# Editing a nanobody against a Bacteroidota dihydroxy-acid dehydratase

The target is dihydroxy-acid dehydratase from Bacteroidota, possibly just one domain of it: MADIKKGTVIRGLKNANLKPFSSEEVDQHGRLLDASVNSIEGSNNIAAIMVGMAPAMHAYGTRTSTAEKIIQKGGRVLKAPIPGNPNHCLISGLELKDANNLFS

The starting nanobody, numbered sequentially rather than by an antibody scheme: EVQLVESGGGVVQPGGSLRLSCVASRIISGLNTMAWYRQTPGNQRDWLATIRPGDRILYADSVKGRFTVSRDNAKNTVYLQMNSLRPEDTALYYCRDANYDYWGQGTLVTVSS

In silico complex, binder last:
């Protein structure tokens, strides 16, 4: 899987919780492991990035950050296209607290 | 909609083996990232293993060398082979599709002498 190195990263809010990421989306060290986001390398075009994001995935809105900020905090954004969502990515490596702060 | 159903849990002696299955209600592609977790009462689910596209596999330190994740895309199934089981492996085991954040209902594994 290839990394996204630059651009806007969008996390959909699937429920009424205010925190974008759950404590059950982490590895043995409390760092995010394969949490769903959308991104296009080098793009800040929110509408284009959200193409293919299922309505249920952002029923309660979205939160944004950037690949640059995620990488600076030790995270990665990996391309993981799925049927119907070519812009799907998986974010890993961020401590849960940093992830929720960066996507506030 | 995708439903995940885990099976293969049961009671086994320490040192024994079990093979868990996770069957999806629709075709899961080899592009899906699938994972196994387990949960003991009063605790959050703990990550155990992940299989990513291209069969890139990650394991938690506690199970590395003892557990093996694999998949059969023709059967819409992910497996967890558990060997050298220990009493501390007693838990409810869950399958997760990380792309959609879908979870199964779990299958119980009890390791007791």
């Amino acid at each position: 899987m290839a990394d996204i190195k630059k651009g806007t990263v969008i996390r959909g809010l699937k429920n009424a919780n205010l925190k974008p990421f759950s404590s059950e989306e982490v590895d043995q060290h409390g760092r995010l492991l394969d949490a769903s986001v959308n991104s296009i390398e080098g793009s800040n075009n929110i509408a284009a990035i959200m193409v293919g994001m299922a309505p249920a995935m952002h029923a309660y809105g979205t939160r944004t950050s950037t690949a640059e900020k995620i990488i600076q905090k030790g995270g990665r954004v990996l391309k993981a296209p799925i049927p119907g969502n070519p812009n799907h990515c998986l974010i890993s490596g961020l401590e849960l607290k940093d992830a929720n702060n960066l996507f506030s | 909609e995708v439903q995940l159903v885990e099976s293969g849990g049961g009671v086994v002696q320490p040192g024994g083996s079990l093979r868990l299955s996770c069957v999806a209600s629709r075709i899961i592609s080899g592009l899906n990232t699938m994972a196994w977790y387990r949960q003991t009462p009063g605790n959050q689910r703990d990550w155990l293993a992940t299989i990513r596209p291209g069969d890139r596999i990650l394991y938690a330190d506690s199970v590395k060398g003892r557990f093996t994740v694999s998949r059969d895309n023709a059967k819409n199934t992910v497996y967890l082979q558990m060997n050298s089981l220990r009493p501390e492996d007693t838990a409810l085991y869950y399958c997760r599709d990380a792309n959609y954040d879908y979870w199964g209902q779990g299958t119980l594994v009890t390791v007791s002498s």

Each effect reported here rests on an assessment of a predicted interface, so structures and outcomes alike are computed, not measured.

## Variant 1: N32G and D101E

With N32G in CDR1 and D101E in CDR3, predicted affinity is essentially unchanged. Binder position 32 has no steady target contact either way. D101 forms a salt bridge with target K14, and the longer glutamate keeps it while reaching target R11 and hydrogen bonding to S36. However, binder R45 loses its packing and backbone hydrogen bond with target E24, and P53 leaves target M1, which may offset the gains. The starting design stays the best so far.

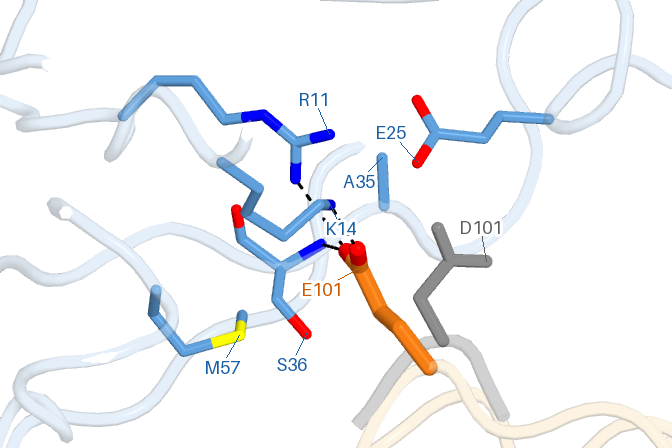
D101E near target R11, K14, E25 and S36, with the old side chain in gray, the new one in orange and target residues in blue. Here and below, any dashes link polar atoms that lie close in one sampled model; the discussion ignores those that don't recur across predictions.

## Variant 2: R52K and A98Y

Pairing R52K in CDR2 with A98Y in CDR3 is predicted to diminish binding sharply. R52 normally packs against target M1 and forms a salt bridge with D34, while the backbone of A98 hydrogen bonds to target S36. The variant has no reliable modelled placement, so its contacts are unknown. Lysine may not reproduce arginine's reach, or the tyrosine ring may crowd the target strand. Neither edit is kept.

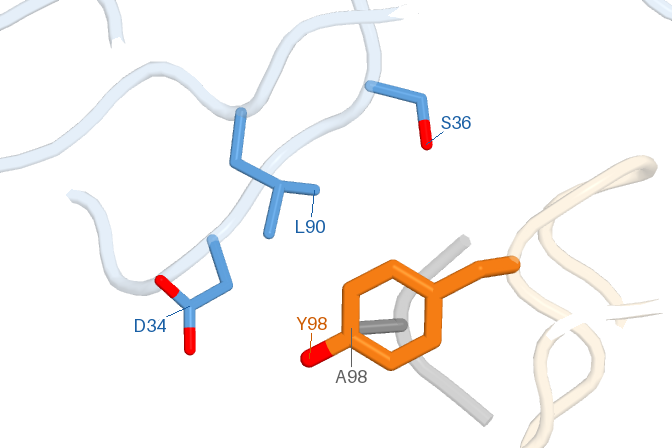
A98Y with target D34, S36 and L90.

## Variant 3: R52E and R96N

R52E with R96N is computed to be strongly unfavorable. Both arginines pair with target acids, R52 with D34 and CDR3's R96 with E25. Glutamate would put like charges together at the first site, and asparagine cannot form a salt bridge at the second. Losing both pairs is a plausible cause, though the variant cannot be positioned with any certainty. Both arginines stay.

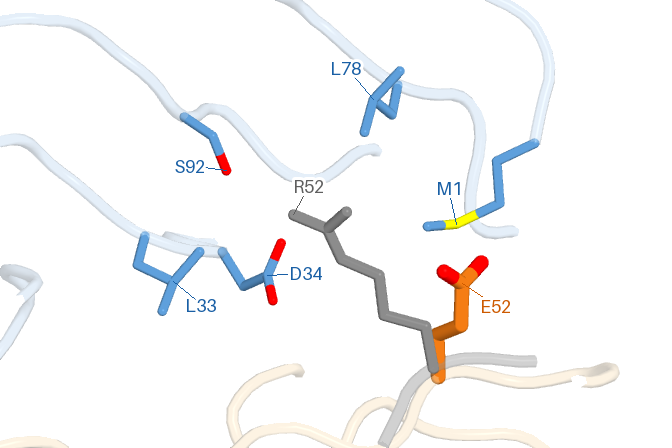
R52E, with the variant laid onto the earlier design's pose, near target M1, L33 and D34.

## Variant 4: T50Y and R56W

Predicted affinity decreases steeply with the CDR2 edits T50Y and R56W. The original residues only graze the target, T50 at L33 and D34 and R56 at M1. Large aromatics can fill gaps, but here no dependable complex emerges. There may be too little room for one or both rings, and the pair is dropped.

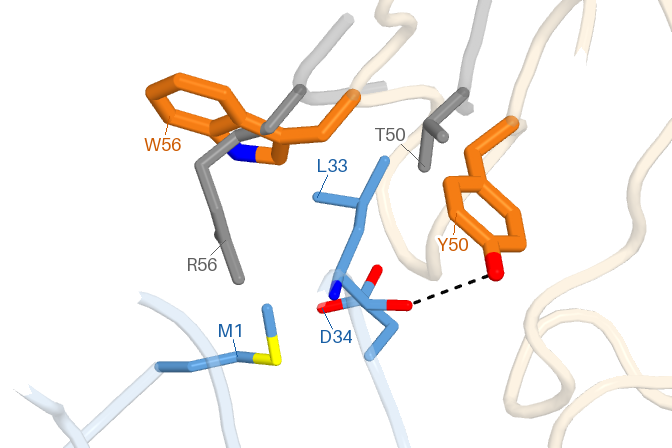
T50Y and R56W beside target M1, L33 and D34.

## Variant 5: R52L and N99H

Combining R52L with N99H in CDR3 is predicted to diminish binding greatly. Leucine cannot replace the salt bridge from R52 to target D34. Histidine enlarges a residue that packs against target I82 and H88 and uses its backbone to hydrogen bond with S36 and H88. The modelled arrangement is too uncertain to show which change matters, and neither is retained.

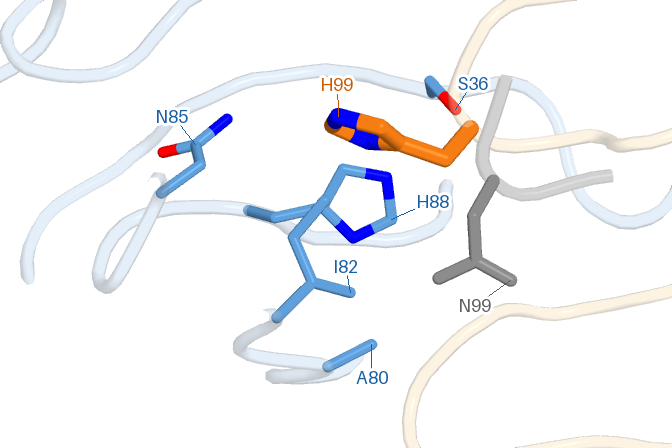
N99H among target S36, I82 and H88.

## Variant 6: T33N and A98K

Predicted affinity increases with T33N in CDR1 and A98K. K98 keeps alanine's backbone hydrogen bond to target S36, and its long side chain packs on target D34 and hydrogen bonds to the backbone of L33. N33 touches target D34 and L90 more lightly than threonine does.

Elsewhere, binder Y37 gains a hydrogen bond to the target E24 backbone, L58 packs on target L33 and P53 on L90, while R45 loosens from E24 and R52 from M1. Lysine's added hold on the strand is a plausible explanation, but the edits are not separated. Both enter the best design so far.

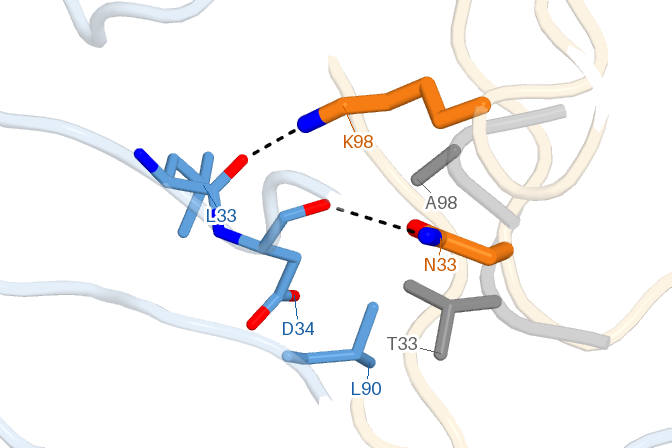
A98K and T33N next to target L33, D34 and L90.

## Variant 7: K98R and Y100T

The CDR3 pair K98R and Y100T is computed to be highly unfavorable. Arginine preserves lysine's contacts and adds a hydrogen bond to the target D34 backbone. Y100, however, packs on target I82 and hydrogen bonds to the backbone of P83, whereas the small threonine only brushes M57 and I82. The contacts point toward the missing tyrosine, without clearing arginine. K98 and Y100 remain.

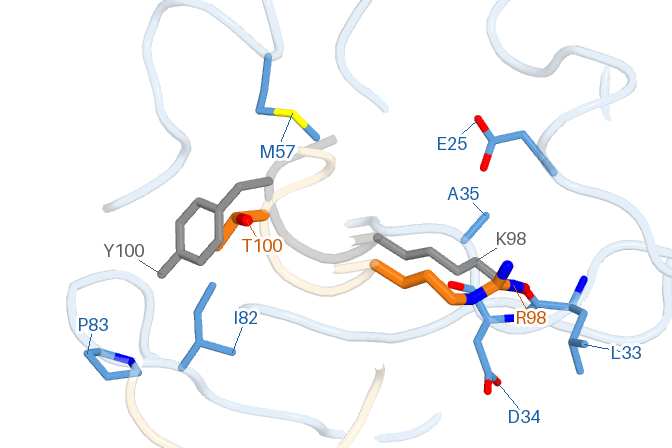
K98R and Y100T with target L33, D34, M57, I82 and P83.

## Variant 8: N99K and D101Y

Introducing N99K and D101Y brings a large decrease in predicted affinity. Tyrosine removes the acid that pairs with target K14, and lysine puts a long, charged chain where N99 nestles against target I82 and H88. Either could disrupt CDR3, but no trustworthy binding geometry is available to tell. The edits are discarded.

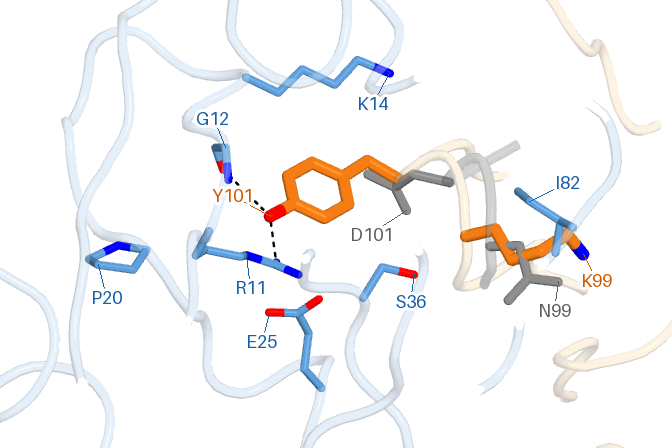
D101Y and N99K near target R11, K14, S36 and I82.

## Variant 9: R96K and Y100L

R96K together with Y100L is predicted to diminish binding severely. R96 forms a salt bridge with target E25 and hydrogen bonds to the E24 backbone; lysine has the same charge but hardly contacts either. L100 likewise only skims target M57 and I82, losing tyrosine's packing and its bond to P83. Charge or hydrophobicity alone seems insufficient without the right shape, and neither edit carries forward.

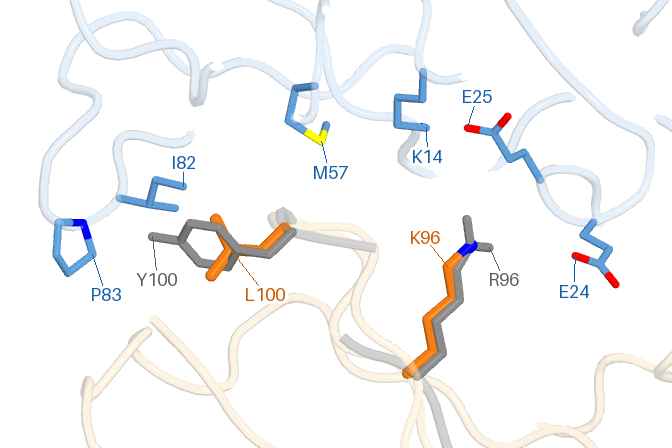
R96K and Y100L with target E24, E25, M57, I82 and P83.

## Variant 10: N99H and Y100F

Predicted affinity decreases when N99H accompanies Y100F. H99 hydrogen bonds to target S36 and H88 and packs on M57 and I82, but asparagine's backbone bond to S36 is gone. F100, lacking the hydroxyl, loses the bond to target P83 and packs on M57 instead of I82. Binder D61 also loses a hydrogen bond to target Q28. The loop seems to sit less well despite its new contacts, so the best design so far stands.

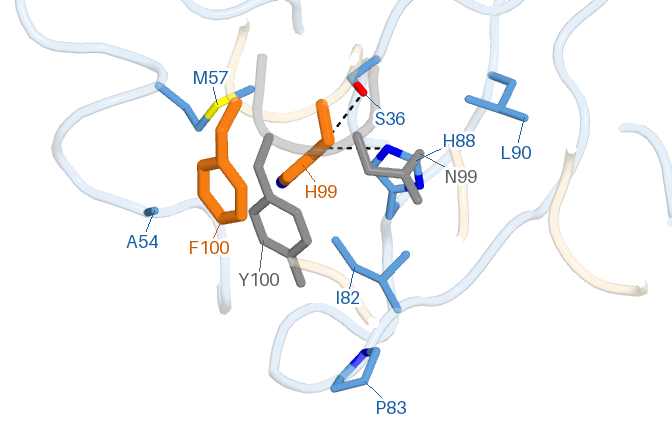
N99H and Y100F among target S36, M57, I82, P83 and H88.

## Variant 11: I57T and D101E

I57T in CDR2 plus D101E is predicted to boost binding. Binder position 57 makes no lasting target contact before or after. E101 again extends the K14 salt bridge to target R11 and hydrogen bonds to the S36 backbone, though it stays near the like-charged E25 and binder P53 slips off target L90.

Variant 1 shows no net gain with the same glutamate, so its value may depend on the accompanying edits, or I57T may contribute indirectly. Both edits join the best design so far.

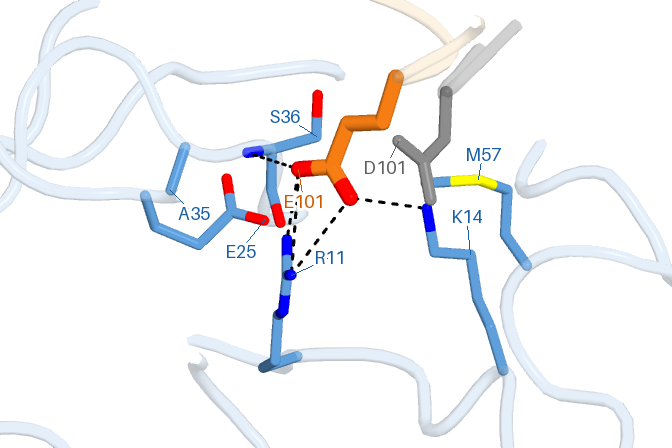
D101E beside target R11, K14, E25 and S36.

## Variant 12: R96G and K98T

A large decrease in predicted affinity follows R96G and K98T. Glycine removes the side chain that holds target E24 and E25, and threonine is probably too short to reach the target L33 backbone as lysine does. With both basic residues gone from CDR3, the nanobody finds no convincing position on this acidic patch. Both edits are dropped.

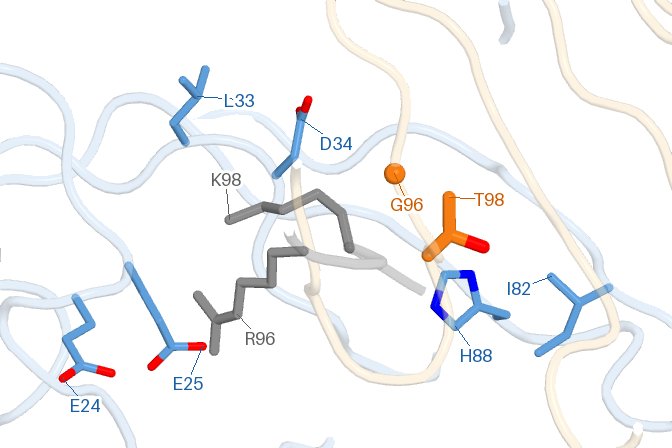
K98T and R96G with target E24, E25, L33 and D34.

## Variant 13: R96K and N99I

R96K with N99I is computed to be unfavorable. K96 keeps the hydrogen bond to the target E24 backbone but loses the E25 salt bridge. I99 retains the packing on target I82 and H88 and the backbone bond to S36, but not the bond to H88. Binder K98 also loses its bond to S36, while Y100 gains one to target K14. Lysine again appears a poor substitute for R96, though isoleucine may share the cost. Neither is adopted.

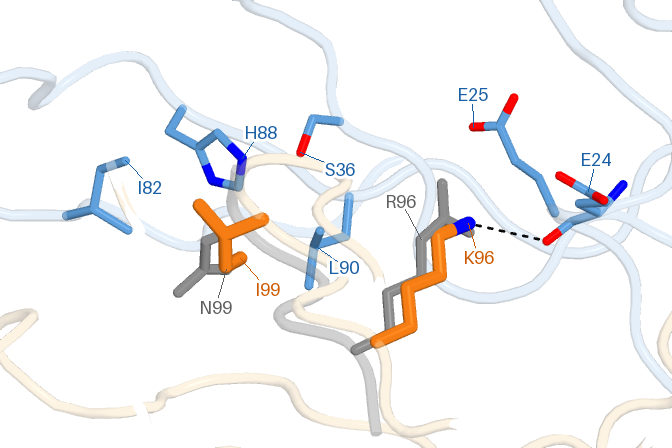
N99I and R96K near target E24, E25, S36, I82 and H88.

## Variant 14: N33D and E101D

Making N33D and E101D is predicted to diminish binding substantially. By now, binder N33 hydrogen bonds to target D34. Aspartate packs on target L90 but replaces that bond with two neighboring negative charges. D101 still pairs with target K14 and packs on M57, yet falls short of R11 and the S36 backbone. Repulsion and lost reach could both contribute, so N33 and E101 stay.

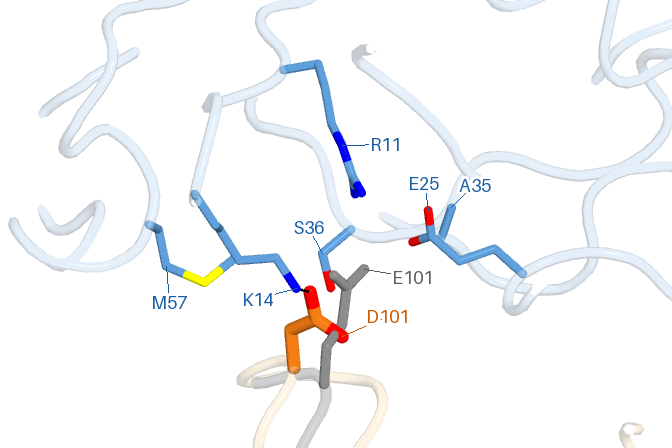
E101D with target R11, K14, E25, S36 and M57.

## Variant 15: M34I and T50S

M34I in CDR1 with T50S is computed to be favorable. Binder residue 34 has no steady target contact in either form. T50 lightly touches target L33 and D34, and the smaller serine grazes only L33. These contacts do not explain the gain, which might come from subtly different packing within the nanobody. Both edits become part of the best design so far.

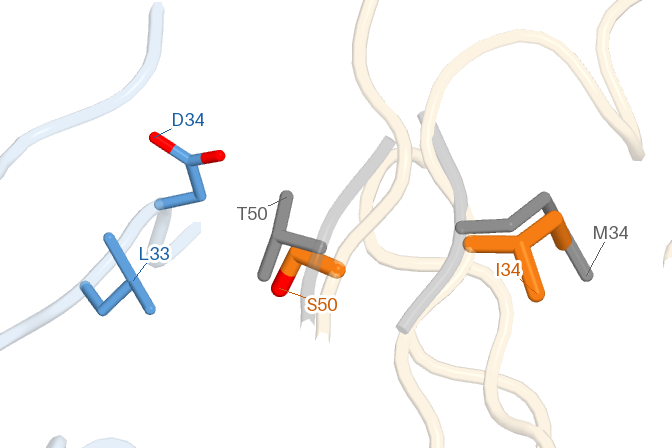
T50S and M34I near target L33 and D34.

## Variant 16: K98A and E101D

Predicted affinity decreases sharply with the reversions K98A and E101D. A98 keeps its backbone bond to target S36 but gives up lysine's contacts with L33 and D34. D101 retains the target K14 salt bridge while losing R11, S36 and M57. At target E24, binder R96 loses a hydrogen bond and R45 gains one. The result supports the two longer side chains as a pair, and both are retained.

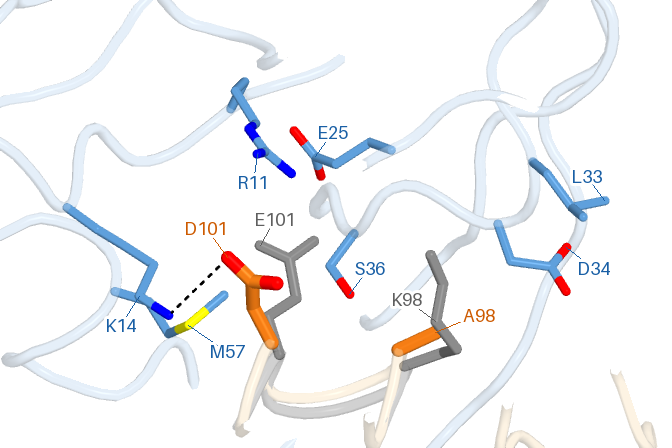
E101D and K98A with target R11, K14, L33, D34 and S36.

## Variant 17: S50W and R52Y

S50W alongside R52Y is computed to be very unfavorable. Tryptophan adds bulk where serine just reaches target L33, and tyrosine removes the salt bridge to target D34. No credible placement results, as in the other variants that enlarge position 50 or replace R52. Crowding and the lost charge pair are both possible causes, and neither edit is kept.

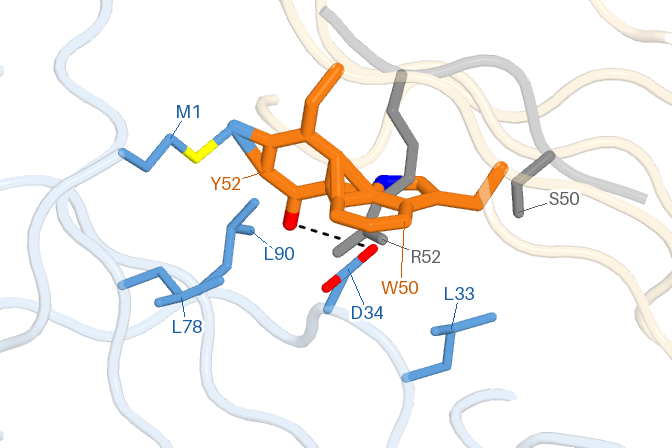
R52Y and S50W beside target M1, L33, D34 and L90.

## The overall best design and what the target wants

The overall best is variant 15, carrying T33N, M34I, T50S, I57T, A98K and D101E: EVQLVESGGGVVQPGGSLRLSCVASRIISGLNNIAWYRQTPGNQRDWLASIRPGDRTLYADSVKGRFTVSRDNAKNTVYLQMNSLRPEDTALYYCRDKNYEYWGQGTLVTVSS

Its interface is confidently modelled, and its predicted affinity is far higher than that of the starting design.

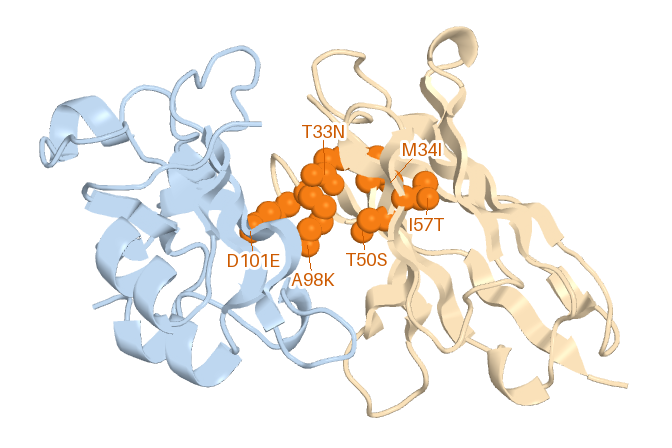
The whole final complex, with the target in pale blue, the binder in pale orange and side chains that differ from the start as orange spheres.

Because every variant changes two residues, preferences at single positions are inferences. The predictions favor a CDR3 with long, charged side chains matched to the target: arginine at 96 for E24 and E25, lysine at 98 along L33 and D34, and glutamate at 101 for R11 and K14. Between them, they favor asparagine at 99, packed on target I82 and H88 with its backbone bonded to S36 and H88, and tyrosine at 100 against I82.

Outside CDR3, the predictions favor arginine at 52 and a neutral hydrogen-bonding residue such as asparagine at 33, both facing target D34, plus a small residue at 50. Binder L58 and framework W47 pack on target L33, while framework Y37, R45 and W103 meet target E24, and A60 and D61 meet Q28. None of these is varied, so their preferences are untested. I34 and T57 come with predicted gains but have no steady target contact.

The predictions argue against replacing R52 or R96, even with lysine, and against acids facing target D34 or aromatics at 50. They also disfavor replacing N99 or Y100, and shortening K98 or E101 once the other edits are in place.